# Mutating an antibody Fv against bacterial transaldolase

The target is a bacterial transaldolase.

Target sequence: MPSPELDRLWGRGHNITAILTLDQVGAVAQAVRNGPASVVSVFAGRIADTGLDPVPIMSEALDILATAPLAELLWASPREVLNIYQADAIGCHIITATNDIIRKLSLSGKDLADYSLETVQMFYDDADRAGYKL

Starting Fv, with heavy and light chains each numbered sequentially: VH: EVQLVQSGAEVKKPGESLKISCQAFGYISTDHFIEWIRQMPGQGLEWIGLILPYYSLPNYNENFKGQATLSADKSSSTAYLQWSSLKASDTAMYFCARRSDDLDLGKALDYWGQGTMVTVSS VL: DVVMTQTPLSLPVTPGEPASISCTSGQSFLNEYGLNHFHWYLQKPGQSPKLLIYKVSDRFSGVPDRFSGSGSGTDFTLKISRVEAEDVGVYFCSQKVNGRRTFGQGTKLEIK

All structures and outcomes here are computed, not measured, and real binding may differ.

## Step 1: heavy Asp104Tyr

Heavy Asp104, in CDR-H3, has no steady contact with the target. The binder bearing Asp104Tyr is predicted to engage the target more tightly than the starting design, and becomes the template for further mutations.

The tyrosine rests against target Asp53 and Pro56. It probably helps by covering the proline with a ring while removing a negative charge near the aspartate.

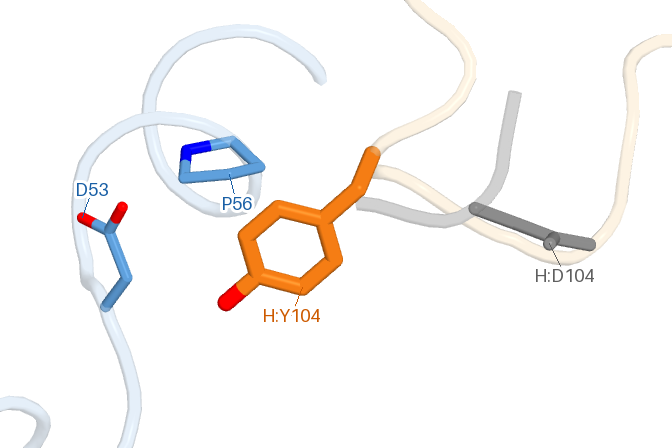
Heavy Asp104Tyr beside target Asp53 and Pro56, with the old side chain gray, the new one orange and target residues blue. Dashes in these pictures mark polar contacts in a single prediction; the description keeps to bonds found in a majority of the models.

## Step 2: heavy Leu105Tyr

Neighboring heavy Leu105 also lacks a steady partner. Predicted binding deteriorates sharply after Leu105Tyr, so the template keeps leucine.

The variant cannot be placed reliably on the target. No lost leucine contact explains this, though the larger ring may disturb the loop.

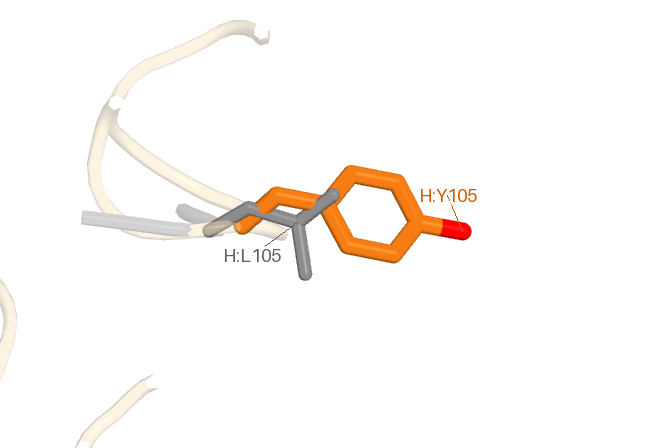
Heavy Leu105Tyr, with no target residue near enough to draw.

## Step 3: heavy Phe33Arg

Heavy Phe33, in CDR-H1, lies against target Glu60, Asp63 and Ile64. With Phe33Arg, modelled engagement is greatly reduced relative to the template, and the mutation is dropped.

No dependable complex emerges. Although arginine could in principle pair with the acids, this spot seems to need the flat, nonpolar ring against target Ile64.

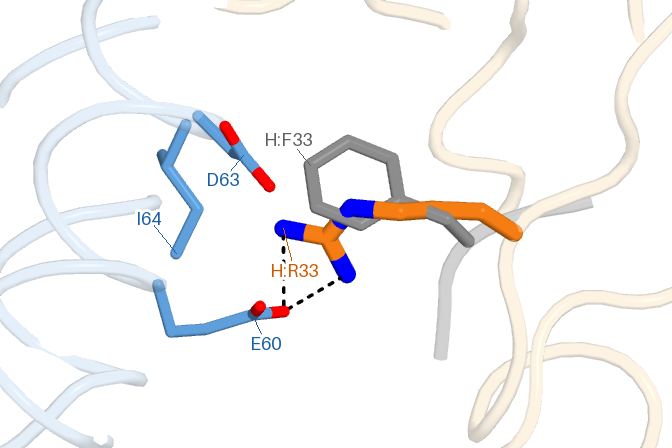
Heavy Phe33Arg with target Glu60, Asp63 and Ile64.

## Step 4: heavy Tyr104His

Heavy Tyr104 touches target Asp53 and Pro56. Introduced into the template, Tyr104His is a setback for predicted binding, and tyrosine stays.

Histidine holds neither contact steadily. Its smaller, more polar ring probably covers this patch less well.

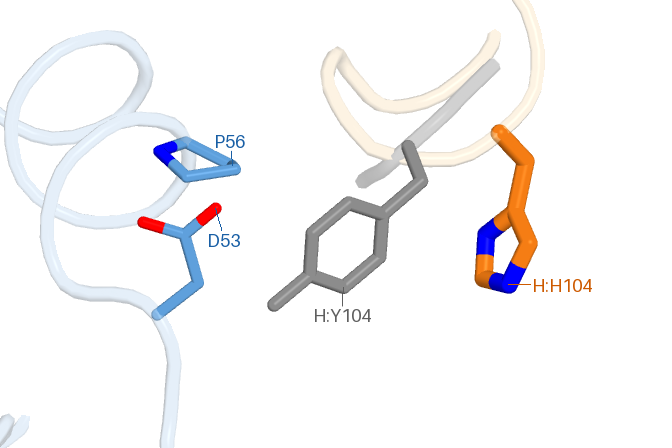
Heavy Tyr104His with target Asp53 and Pro56.

## Step 5: heavy Leu57Gln

Heavy Leu57, in CDR-H2, sits among the target's helical residues Gly26, Ala29, Gln30, Arg33 and Thr67. With Leu57Gln, the Fv is expected to bind far less strongly, so leucine remains.

The variant's position on the target is uncertain. Glutamine is similar in size, but burying its amide likely costs hydrogen bonds to water that this site cannot replace.

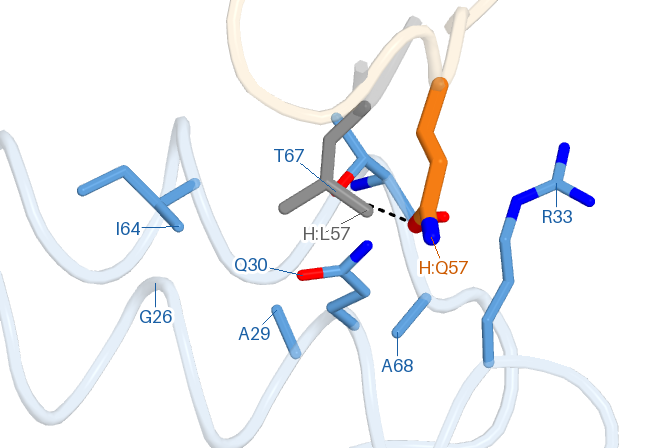
Heavy Leu57Gln among target Gly26, Ala29, Gln30, Arg33 and Thr67.

## Step 6: light Tyr33Phe

Light Tyr33, in CDR-L1, meets target Leu82, Tyr85 and Ala89. The Tyr33Phe variant's predicted engagement remains about steady, and the template is unchanged.

Phenylalanine keeps these partners and also touches target Gln86. The ring appears to do the work, with the hydroxyl adding little.

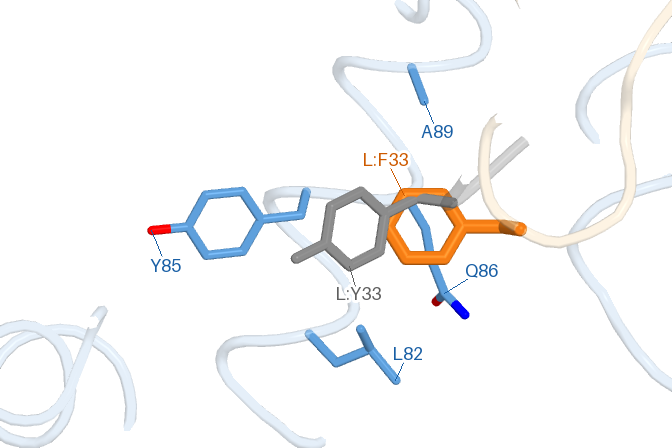
Light Tyr33Phe with target Leu82, Tyr85, Gln86 and Ala89.

## Step 7: heavy Leu103Phe

Heavy Leu103, in CDR-H3, fits against target Pro56, Ile57 and Glu60. The binder bearing Leu103Phe is modelled to engage less tightly than the template and is set aside.

Phenylalanine retains only target Pro56. Some contacts form elsewhere, but heavy Phe33 loses target Glu60 and heavy Tyr104 loses target Asp53. The rigid ring may fit poorly and shift its neighbors.

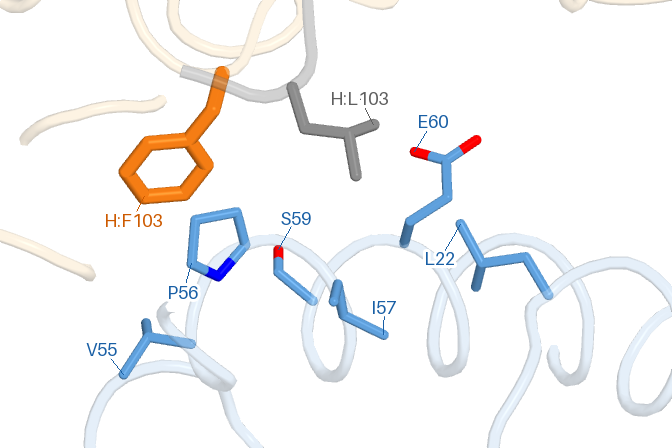
Heavy Leu103Phe near target Pro56, Ile57 and Glu60.

## Step 8: light Tyr33Arg

This mutation replaces the ring lying against target Leu82, Tyr85 and Ala89. Computed binding deteriorates severely after light Tyr33Arg, and tyrosine is retained.

There is no trustworthy bound arrangement to inspect. Since phenylalanine is tolerated, the likely problem is trading an aromatic surface for a flexible, charged chain on a largely nonpolar patch.

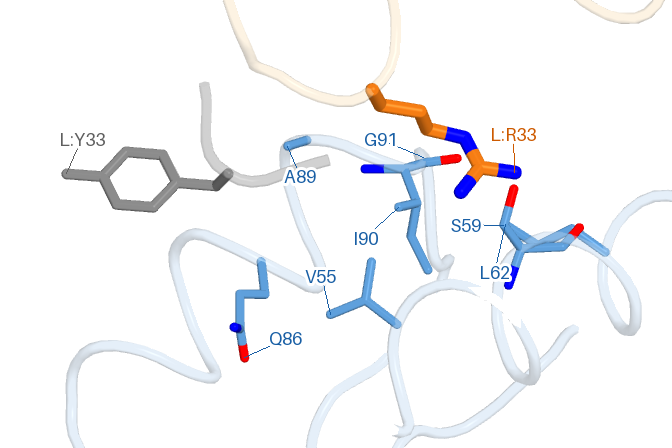
Light Tyr33Arg near target Val55, Ser59, Leu62, Gln86 and Ala89.

## Step 9: heavy Leu57Ile and light Gly34Leu

Heavy Leu57 contacts target Gly26, Ala29, Gln30, Arg33 and Thr67, while light Gly34, in CDR-L1, has no stable partner. Together, the mutations leave predicted engagement greatly reduced, and neither is kept.

The variant finds no convincing placement. Isoleucine's branch near the backbone may fit badly, or the light loop may need glycine's flexibility, but this step cannot separate the two.

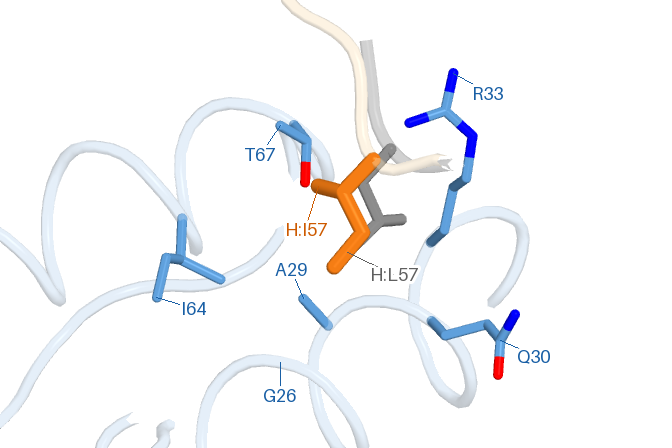
Heavy Leu57Ile among target Gly26, Ala29, Gln30, Arg33, Ile64 and Thr67.

## Step 10: heavy Tyr55Phe

Heavy Tyr55, in CDR-H2, hydrogen bonds to the backbone of target Asp23 and lies along Gly26, Ala27 and Gln30 of that helix. Tyr55Phe is a setback for computed binding, so tyrosine stays.

The ring keeps its packing, and its backbone still bonds to target Gln30, but the hydrogen bond to target Asp23 disappears. Other contacts also shift, yet the missing hydroxyl is the simplest explanation.

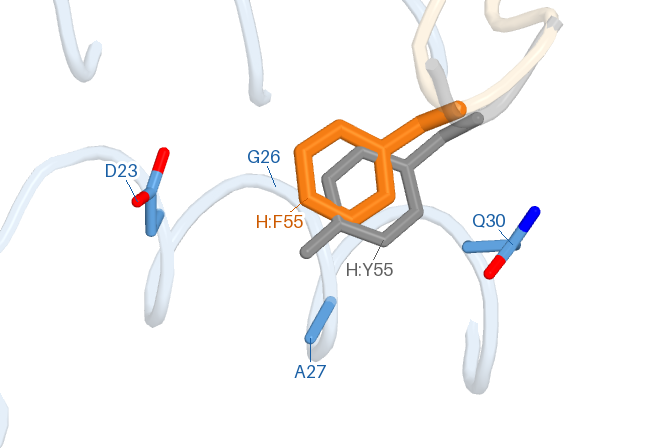
Heavy Tyr55Phe with target Asp23, Gly26, Ala27 and Gln30.

## Step 11: heavy Phe33Glu

Heavy Phe33 covers target Glu60, Asp63 and Ile64. With Phe33Glu, the Fv is expected to bind much less strongly, and the template stands.

The ring's packing is gone, and glutamate sits close to both target acids, which probably repel it. Arginine also fares badly here, suggesting that losing the ring matters whichever charge replaces it.

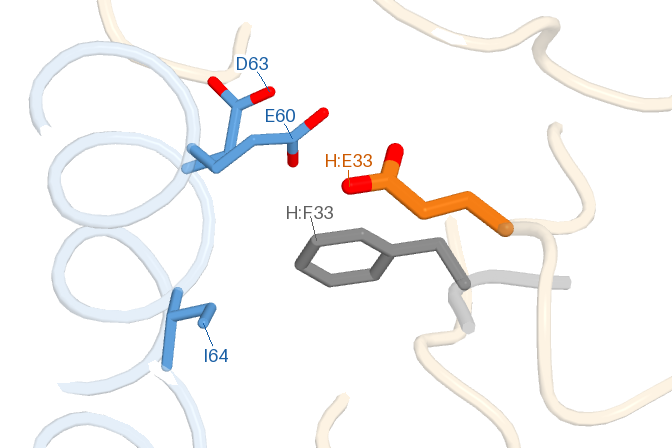
Heavy Phe33Glu with target Glu60, Asp63 and Ile64.

## Step 12: light Gly99Ile

Light Gly99, in CDR-L3, makes no lasting target contact. The Gly99Ile variant's predicted engagement intensifies, and it becomes the template.

Isoleucine reaches target Asp63 and Ala66, while heavy Asn59 exchanges packing against that alanine for a hydrogen bond to its backbone. The added side chain plausibly fills space that glycine leaves empty.

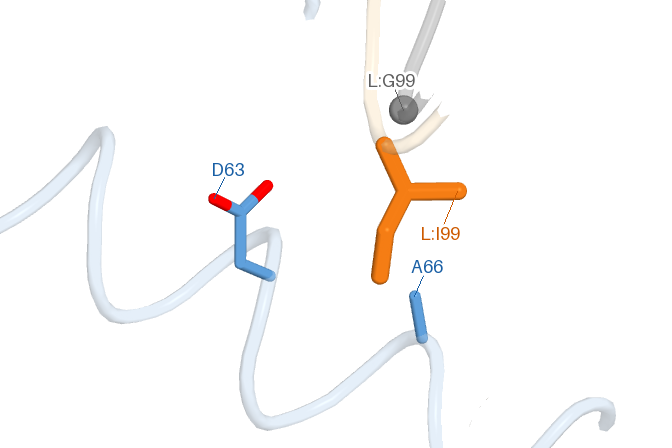
Light Gly99Ile with target Asp63 and Ala66.

## Step 13: light Phe29Leu and His37Pro

In CDR-L1, light Phe29 has no steady target contact and light His37 only grazes target Ser59. Modelled binding improves after the paired mutations, and both enter the template.

Neither new residue touches the target consistently, so contacts do not explain the gain. A change in loop shape is possible, but neither mutation can be credited alone.

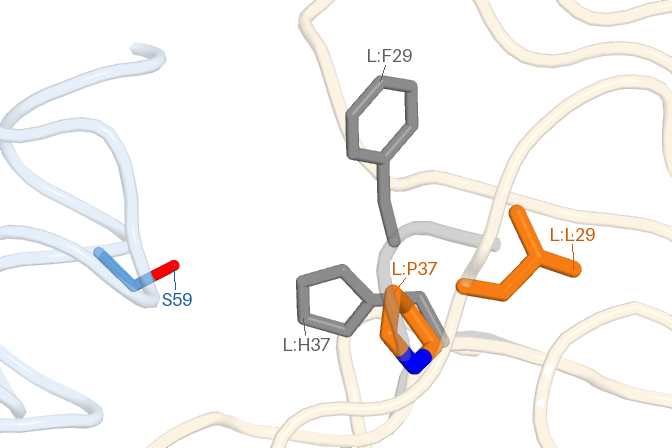
Light Phe29Leu and His37Pro with target Ser59.

## Step 14: heavy Tyr104Phe

Heavy Tyr104 still rests on target Asp53 and Pro56. Predicted binding remains comparable after Tyr104Phe, and the template keeps tyrosine.

Phenylalanine preserves both contacts. Taken with aspartate and histidine, this suggests that a mostly nonpolar, six-membered ring matters more than the hydroxyl.

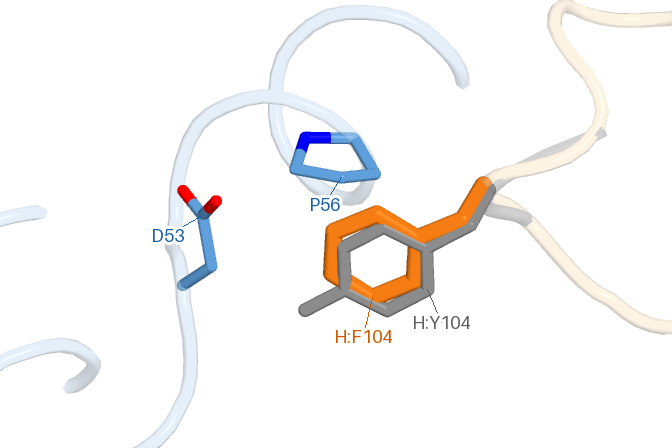
Heavy Tyr104Phe with target Asp53 and Pro56.

## The resulting design

The best design carries heavy Asp104Tyr and light Phe29Leu, His37Pro and Gly99Ile. Its predicted binding is far better than the starting design's, and its interface is modelled with confidence.

Final Fv: VH: EVQLVQSGAEVKKPGESLKISCQAFGYISTDHFIEWIRQMPGQGLEWIGLILPYYSLPNYNENFKGQATLSADKSSSTAYLQWSSLKASDTAMYFCARRSDDLYLGKALDYWGQGTMVTVSS VL: DVVMTQTPLSLPVTPGEPASISCTSGQSLLNEYGLNPFHWYLQKPGQSPKLLIYKVSDRFSGVPDRFSGSGSGTDFTLKISRVEAEDVGVYFCSQKVNIRRTFGQGTKLEIK

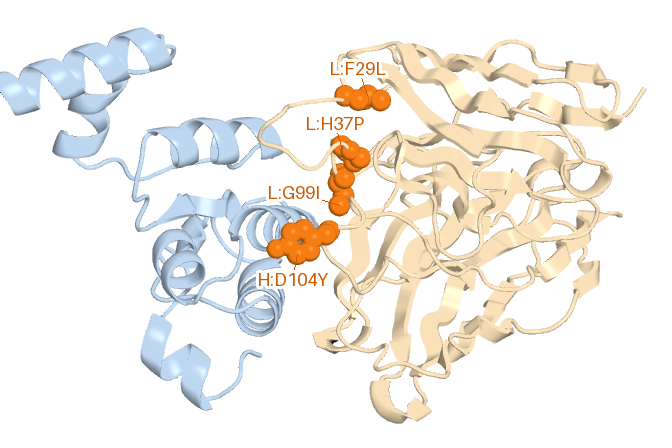
The final complex, with the target pale blue, the binder pale orange and side chains that differ from the start as orange spheres.

## What this target wants

The predictions favor well-fitted nonpolar side chains against the target's helices: phenylalanine at heavy 33, leucine at heavy 57 and 103, and isoleucine at light 99. Tyrosine or phenylalanine serves at heavy 104 and light 33, whereas heavy 55 prefers tyrosine, probably for its hydrogen bond to the target backbone. Light Leu29 and Pro37 are favored as a pair.

In the final model, heavy Arg99 forms salt bridges with target Glu60 and Asp63, and heavy Lys107 and light Lys96 also pair with that aspartate, though no step tests these positions.

The predictions disfavor either charge at heavy 33, arginine at light 33, glutamine at heavy 57, and aspartate or histidine at heavy 104. They also disfavor enlarging heavy Leu103 to phenylalanine or heavy Leu105 to tyrosine, so added bulk appears useful only where it fits.